# Antibody Fv variants against a bacterial DUF2442 domain-containing protein

The target, a bacterial DUF2442 domain-containing protein (residues written without a prefix): MEQLLDVITVTTHTNYTLELVFENGERRIFDMKPFFDKKPFTKLFNSPLFFKASVQYGTVVWPGNLDIAPETLWRRSVPA

The starting Fv (heavy and light residues prefixed H: and L:, numbered sequentially along each chain): VH: QITLKESGPTLVKPTQTLTLTCTFSGFSLSTPGVSVSWIRQPPGKALEWLASILSRLFYEYNPSLKSRLTVTKDTSKNQVVLTMTNMDPVDTATYYCARYHAPGFAVWGQGTLVTVSS VL: DIQMTQSPSSLSTSVGDRVTITCRASQDIFSLLAWYQQKPGKAPKLLIYDASKRASGVASRFSGSGSGTDFTFTISSLQPEDVATYFCQQQFGLLITFGQGTKLEIK

The predicted pose of the binder on its target:
């Protein structure tokens, strides 16, 4: 099946990881730290905004129109 | 029902600026997580990635071409625009826009051949 | 960025033959590699993703394998409609790179 796997839940952690559950039931850990030197994600480092992540349209979004593609979340995460 | 279509000039003179537009249907550029890439292919040669919109505010460019490339979007028209400065005959290629939609580049425009010559 | 080296650059073989094409990455990309088919005048078509998974609607004669830096694409029994150029694409980096392509012909 060629469907993009949607994220259905996100939980943020103080070590700057995202705990994700995808629509196939898999729980995965995504490390945000490699993204903090890349615009626009520089705005999330050392900021309360990081912890305001939510799921919209099957992916993770933050206030200020920040989001990250679901395929990046899947490809760069590890099983929890 | 996702479709992409490239439009713009087919003939450009050396040193001119190329502007190409990719028009989308079946999804909105304002949607989080939408990614679109520009990829070119010289006749008989390999594909070369130019630039991507990776999410609403996240862009990446091919480092070897970055000084010549600008990608912008017009969400009201559901369009992505590629601008490439200082065109040269070696830039003659078919230019594609493609949606990176896991598991890969599954949706491509038909491509537009751009010839750069005097 | 991640360089992809593909071989052979061209291949001529007979209907029914097994075809093997290889792709090597300049660094570990785990299993994050896609294979595409491109017929003349057409946009590429995704065949294989995650090194070994067939895209929807792709015939079972097409397969892929490998991990790390070395990857293989196989057509188990070549059909006339498989005449095309085939190329790989690493899916690991945000900077997208493709293999140079393999032009496949029938003798």
């Amino acid at each position: 099946m060629e469907q993009l796997l949607d994220v259905i839940t996100v939980t943020t952690h103080t070590n700057y990881t995202l705990e994700l559950v995808f629509e196939n039931g898999e729980r995965r850990i995504f490390d945000m730290k490699p993204f903090f030197d890349k615009k626009p994600f520089t705005k999330l480092f050392n900021s309360p905004l990081f912890f305001k992540a939510s799921v919209q349209y099957g992916t993770v979004v933050w206030p200020g129109n920040l989001d990250i593609a679901p395929e990046t979340l899947w490809r760069r995460s590890v099983p929890a | 029902q996702i479709t992409l279509k490239e439009s713009g000039p087919t003939l450009v003179k050396p040193t001119q600026t190329l502007t190409l537009t990719c028009t989308f249907s079946g999804f909105s550029l304002s949607t989080p997580g939408v990614s679109v890439s520009w990829i070119r292919q010289p006749p008989g040669k390999a594909l070369e990635w130019l630039a991507s919109i990776l999410s609403r505010l996240f862009y990446e460019y091919n480092p070897s071409l970055k000084s010549r490339l600008t990608v912008t979007k017009d969400t009201s028209k559901n369009q992505v625009v590629l601008t490439m400065t200082n065109m040269d005959p070696v830039d003659t290629a078919t230019y594609y826009c493609a949606r990176y939609h896991a598991p890969g580049f599954a949706v491509w425009g038909q491509g537009t051949l751009v010839t750069v010559s005097s | 960025d991640i360089q992809m080296t593909q071989s052979p650059s061209s291949l001529s073989t007979s209907v029914g033959d097994r075809v093997t094409i290889t792709c090597r990455a300049s660094q570990d990309i785990f299993s994050l590699l896609a294979w595409y088919q491109q017929k003349p005048g057409k946009a590429p078509k995704l065949l294989i993703y995650d090194a070994s998974k067939r895209a929807s609607g792709v015939a079972s004669r097409f397969s892929g394998s490998g991990s790390g830096t070395d990857f293989t694409f196989t057509i188990s029994s070549l059909q006339p409609e498989d005449v095309a150029t085939y190329f790989c694409q690493q899916q690991f980096g945000l900077l997208i790179t493709f293999g140079q392509g393999t032009k496949l012909e029938i003798k």

All structures and binding outcomes here are computed by a model, and none has been measured in an experiment.

## Round 1: H:L57F + L:F92M

H:L57F + L:F92M comes out behind the starting design in the prediction. It adds an aromatic ring to CDR-H2 and removes one from CDR-L3. Neither Fv is placed on the target reliably, so contacts cannot explain the difference. The start remains the incumbent, the best design so far.

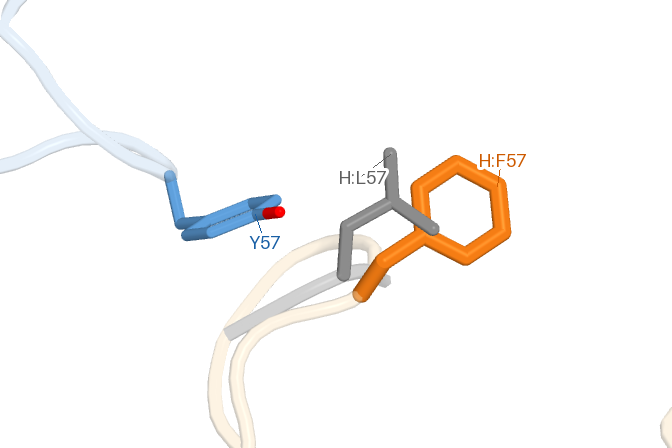
H:L57F near target Y57, with the old binder laid onto the new pose; close-ups show the old side chain in gray, the new one in orange and target residues in blue. Each close-up shows one of several predicted models, with close polar atoms joined by dashes; a bond that most other predictions lack is treated as absent in the text.

## Round 2: H:Y100P + L:F92W

H:Y100P + L:F92W is expected to enhance affinity greatly, and the Fv now has a well-defined pose. In CDR-L3, L:W92 rests against target R76 and forms a backbone hydrogen bond with it. In CDR-H3, H:P100 only grazes L4 and E71. The broad indole plausibly suits the arginine, while proline may remove bulk and stiffen its loop, but their contributions cannot be separated. The variant becomes the incumbent.

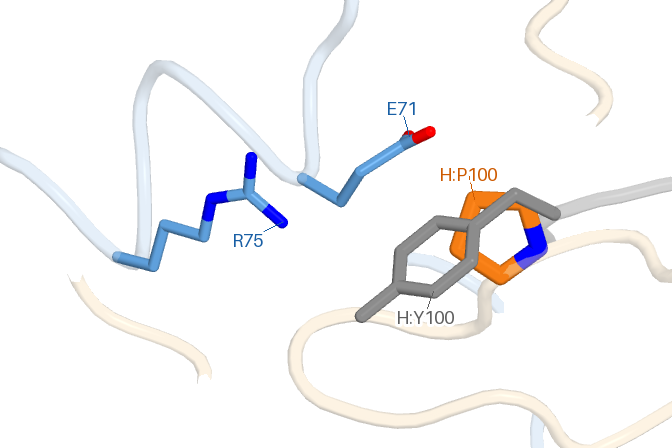
H:Y100P with target residues E71 and R75.

## Round 3: H:R56T + H:H101D

The predicted effect of H:R56T + H:H101D is strongly negative. In the incumbent, H:R56 of CDR-H2 lies along N65 and D67, hydrogen bonds to both and forms a salt bridge with D67. H:H101 of CDR-H3 brushes E2, Q3, L4 and E71. The variant has no dependable pose. Threonine cannot keep the salt bridge and aspartate may repel the nearby glutamates, so either could be responsible.

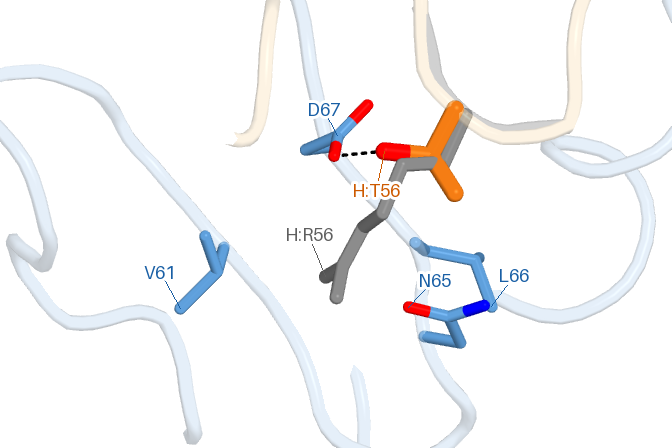
H:R56T beside target V61, N65, L66 and D67.

## Round 4: H:R99Y + H:V107F

H:R99Y + H:V107F is predicted to be severely damaging. These positions flank CDR-H3, where H:R99 just reaches target L4 and H:V107 sits against M1. With aromatic rings at both, the model no longer settles on a binding mode. So little direct contact is at stake that a distorted loop base seems the likelier cause.

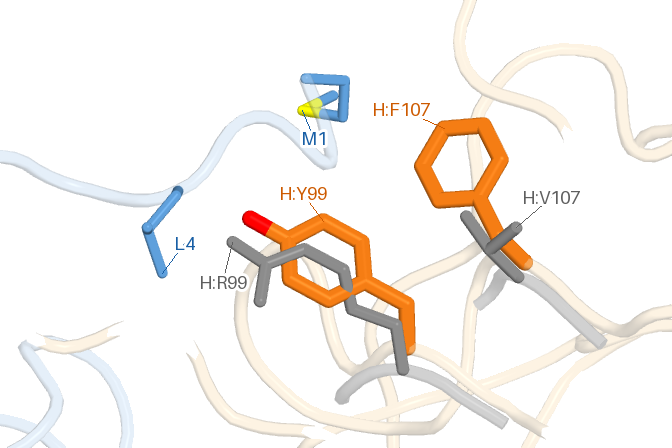
H:V107F and H:R99Y with target M1 and L4.

## Round 5: L:W92L

L:W92L is expected to reduce affinity. Leucine keeps the backbone hydrogen bond to R76 but loses tryptophan's packing against that residue, and H:S55 also parts from I68. This single substitution suggests that the indole itself matters, probably as a flat surface for the arginine to lie on. L:W92 stays.

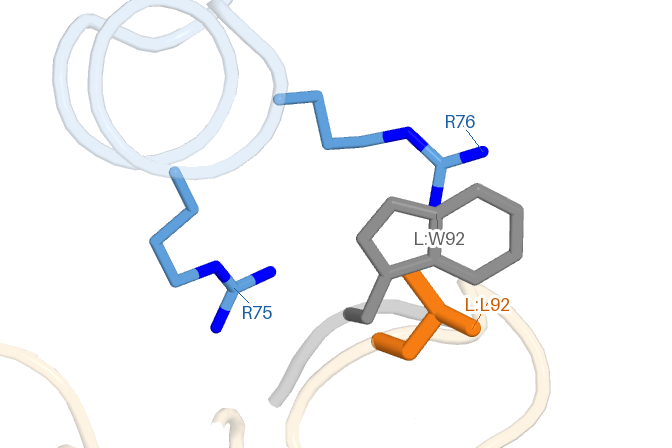
L:W92L next to target R75 and R76.

## Round 6: H:T31F + L:D50E

H:T31F + L:D50E comes out ahead in the prediction. In CDR-H1, H:F31 meets Y57 as threonine did, now with an aromatic ring. In CDR-L2, L:D50 hardly reaches W74, whereas glutamate, one methylene longer, hydrogen bonds to it. Elsewhere, H:P32 gains packing with T59, and L:W92 and L:G93 gain backbone hydrogen bonds to R75, while L:S56 loses its backbone bond to E2. Either substitution could account for the gain, and both enter the incumbent.

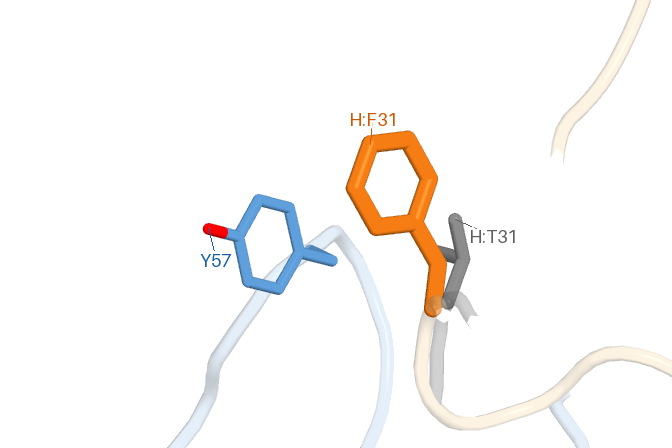
H:T31F beside target Y57.

## Round 7: H:L57H + H:H101N

For H:L57H + H:H101N, the predicted effect is negative. H:H57 retains leucine's contacts with P40 and N65. H:N101 trades packing against Q3 for M1 and E2, and makes hydrogen bonds to the backbone of E2 and L4. Meanwhile, H:F31 loses Y57. The added bonds may not repay that loss, or the cost of putting a polar ring against P40.

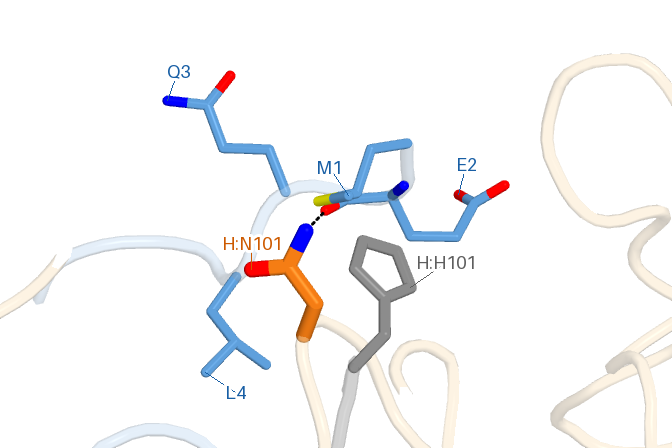
H:H101N with target M1, E2, Q3 and L4.

## Round 8: H:L54I + L:E50F

H:L54I + L:E50F is expected to reduce affinity sharply. The incumbent's H:L54, in CDR-H2, lightly touches A69, and L:E50 hydrogen bonds to W74. The variant cannot be positioned with confidence. Phenylalanine lacks the carboxylate for that bond, and isoleucine branches closer to the backbone, which may crowd the loop. The round does not distinguish these explanations.

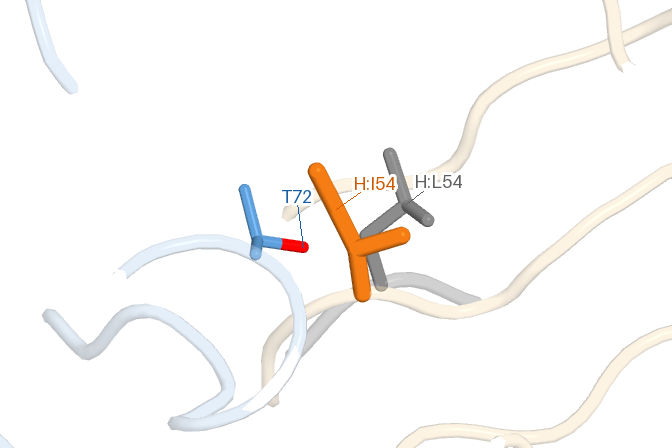
H:L54I near target T72.

## Round 9: H:A102P + L:W92E

The prediction puts H:A102P + L:W92E behind the incumbent. In CDR-H3, H:A102 skims L4 and E71, and proline skims only L4. L:E92 keeps the backbone bonds to R75 and R76 but stops packing against R76. H:H101 gains contact with L4, while H:P100 loses its packing with E71 and L:Y49 with E2. In line with round 5, an opposite charge may be no replacement for the indole's surface, although the new proline could share the blame.

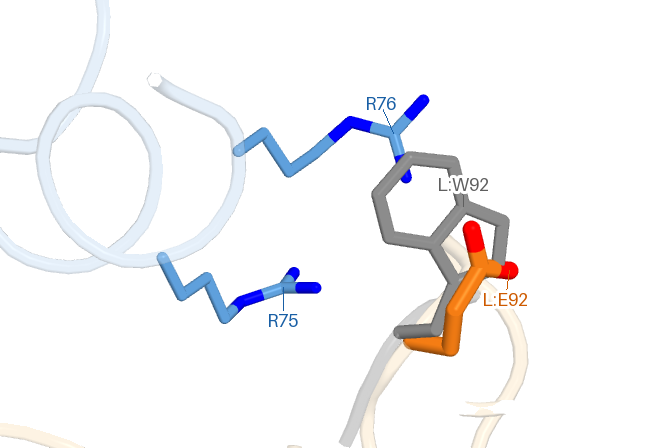
L:W92E next to target R75 and R76.

## Round 10: H:H101Y

H:H101Y is predicted to be tolerated, finishing about level with the incumbent. Histidine leans on Q3, and tyrosine leans on M1 instead. The start of the target chain appears to accommodate either ring, with one contact replacing the other. H:H101 is kept.

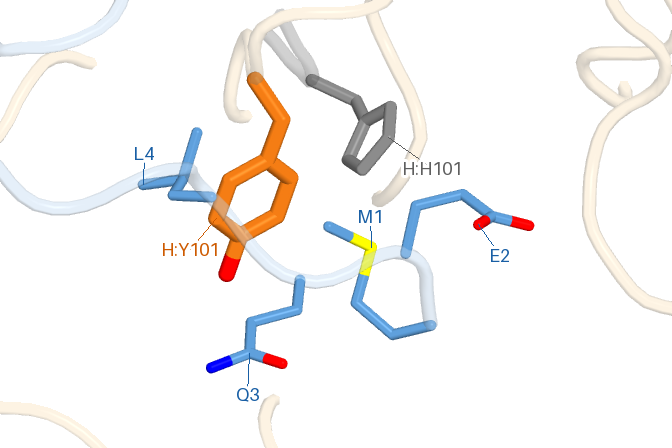
H:H101Y with target M1, E2, Q3 and L4.

## Round 11: H:L57P

H:L57P comes out far behind in the prediction. Leucine nestles against P40 and N65, whereas the proline variant has no trustworthy pose. Proline restricts the backbone and lacks an amide hydrogen, so it may deform CDR-H2 and displace the neighbouring H:R56 as well.

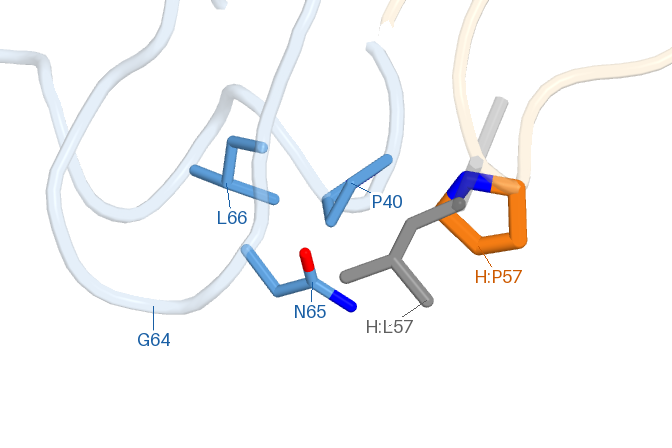
H:L57P among target P40, G64, N65 and L66.

## Round 12: L:G93E + L:L94W

L:G93E + L:L94W, both in CDR-L3, is predicted to be damaging. L:W94 preserves leucine's packing with F35 and K38 and extends to T72. However, L:E93 loses glycine's backbone bond to R75 and only grazes it, and H:S55 loses a hydrogen bond to D67 and its packing with I68. The added bulk may shift the Fv enough to loosen contacts on both chains.

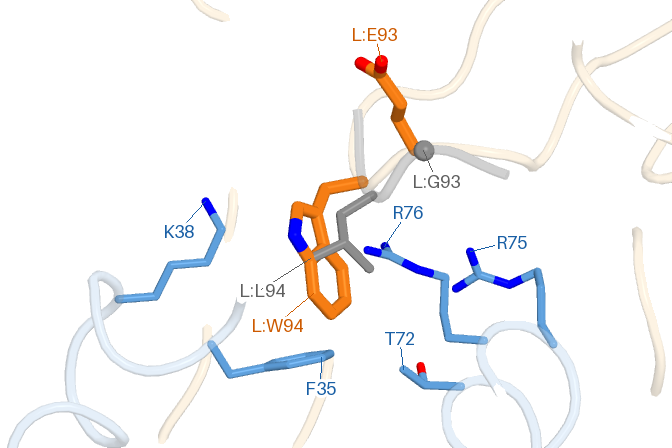
L:L94W and L:G93E with target F35, K38, T72, R75 and R76.

## Round 13: H:S55G

H:S55G is predicted to be advantageous. This CDR-H2 serine hydrogen bonds to the side chain and backbone of D67 and presses against D67 and I68, while glycine makes only faint contact with D67 and A69. H:P32 also loses T59. In exchange, H:L54 gains a backbone-to-backbone hydrogen bond with A69. Glycine's small size and flexibility probably let the two main chains pair up, which seems worth more than the serine's contacts. H:G55 joins the incumbent.

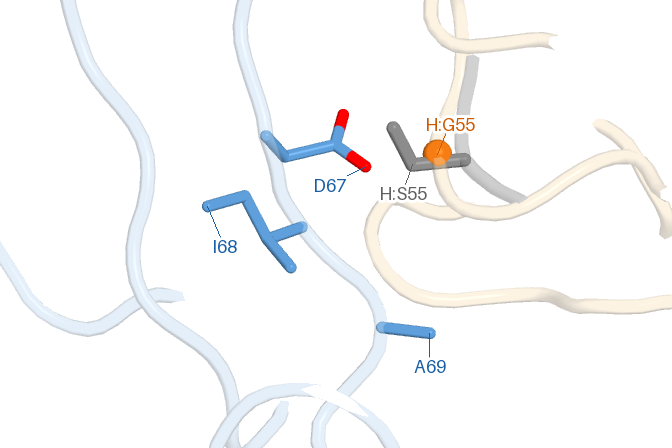
H:S55G beside target D67, I68 and A69.

## Round 14: H:L57F + L:L32Q

H:L57F + L:L32Q is expected to reduce affinity. H:F57 keeps N65 but loses P40, and the adjacent H:R56 loses its hydrogen bond to N65. In CDR-L1, L:Q32 lies against R75 as leucine did, and L:W92 adds packing there. The losses cluster in CDR-H2, which suggests a poorly fitting phenylalanine, though an effect of the glutamine is not excluded.

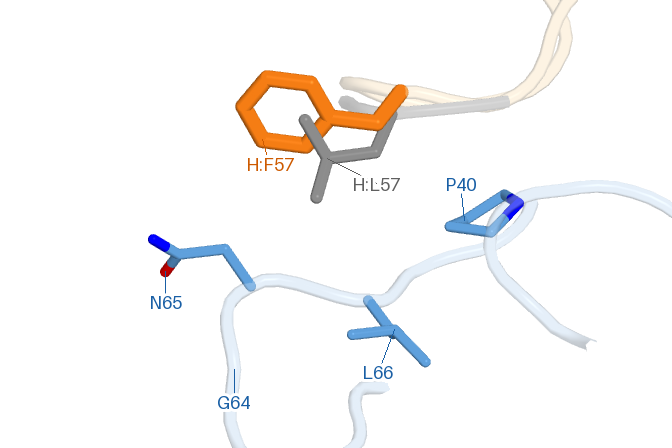
H:L57F among target P40, G64, N65 and L66.

## Round 15: H:L54G

H:L54G has a large negative predicted effect. The main-chain bond to A69 survives, but H:E60 loses its salt bridge with K38. The contacts at H:54 do not explain so steep a drop. Leucine may support the shape of CDR-H2, and consecutive glycines at H:54 and H:55 may leave the loop too mobile.

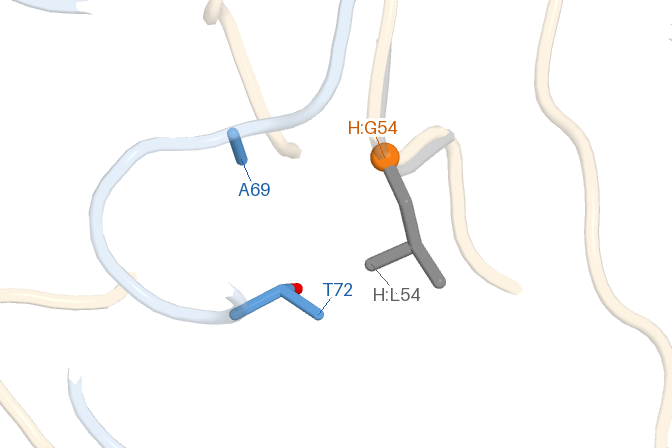
H:L54G near target A69 and T72.

## Round 16: H:L57D + H:P100F

With H:L57D + H:P100F, the design comes out behind in the prediction. H:D57 holds on to P40 but loses N65. H:F100 scarcely meets E71, against which proline packs, and H:H101 loses its packing with E2 and Q3 and its bond to the Q3 backbone. Proline may be what positions that histidine, and aspartate is a poor chemical match for P40, so both substitutions could contribute.

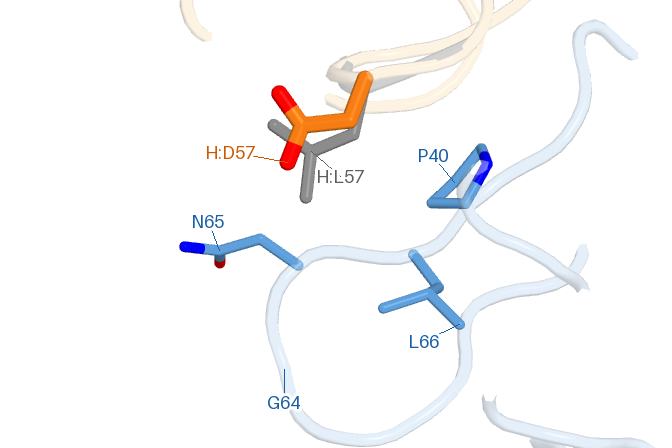
H:L57D among target P40, G64, N65 and L66.

## Round 17: L:G93R

L:G93R is predicted to be damaging. Arginine retains glycine's backbone hydrogen bond to R75, so the contacts offer no explanation. A positive charge near R75 and R76 could be unfavourable, but the variant with glutamate here also fell behind, and a preference for glycine's size or flexibility would fit both results. The incumbent is unchanged.

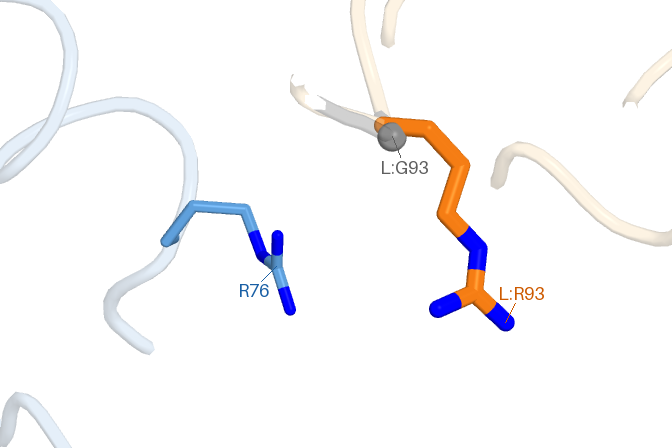
L:G93R near target R76.

## The design with H:T31F + H:S55G + H:Y100P + L:D50E + L:F92W

The best of the series is the incumbent from round 13, which also carries the substitutions of rounds 2 and 6. It comes out far ahead of the start in the prediction, with a confidently modelled interface.

Its sequence: VH: QITLKESGPTLVKPTQTLTLTCTFSGFSLSFPGVSVSWIRQPPGKALEWLASILGRLFYEYNPSLKSRLTVTKDTSKNQVVLTMTNMDPVDTATYYCARPHAPGFAVWGQGTLVTVSS VL: DIQMTQSPSSLSTSVGDRVTITCRASQDIFSLLAWYQQKPGKAPKLLIYEASKRASGVASRFSGSGSGTDFTFTISSLQPEDVATYFCQQQWGLLITFGQGTKLEIK

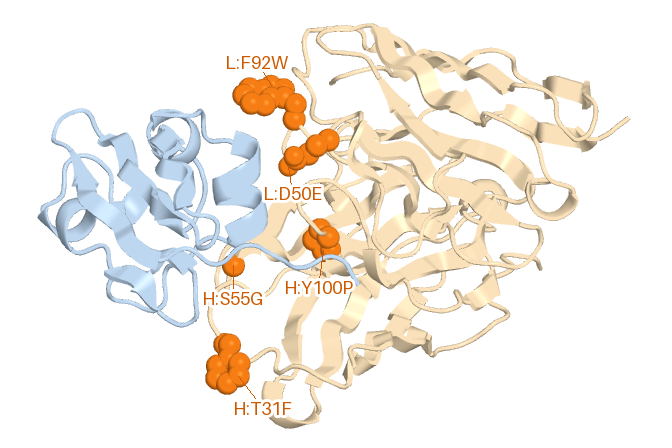
The whole final complex, with the target in pale blue, the binder in pale orange and the side chains that differ from the start as orange spheres.

## What this target wants from a binder

Along target N65 to A69, the predictions favour a closely fitted CDR-H2. Arginine at H:56 pairs with D67 and bonds to N65, glycine at H:55 appears to allow main-chain pairing with A69, and leucine at H:54 is strongly preferred to glycine. On the patch formed by F35, K38, P40 and F41, the modelled interface uses the hydrophobic H:L57, H:F58 and L:L94, with H:E60 supplying a counter-charge for K38. Every variant that replaces H:L57 falls behind, though only proline is tested alone. In CDR-H1, the rings of H:F31 and H:P32 cover Y57.

Around W74, R75 and R76, the predictions favour packing and hydrogen bonds from the light chain: tryptophan at L:92 against R76, glutamate at L:50 reaching W74, and glycine at L:93 within a stretch of backbone that bonds to the arginines. In CDR-H3, the preferred design has proline at H:100 against E71, while H:101 accepts histidine or tyrosine beside the target's first residues.

The predictions argue against proline at H:57, glycine at H:54, smaller side chains at L:92 and large charged ones at L:93. On the weaker evidence of paired substitutions, they also discourage removing the charge at H:56, placing an acid at H:101, and putting aromatic rings at L:50 or the base of CDR-H3. Overall, they seem to favour loop shapes that preserve backbone hydrogen bonds over extra side-chain contacts.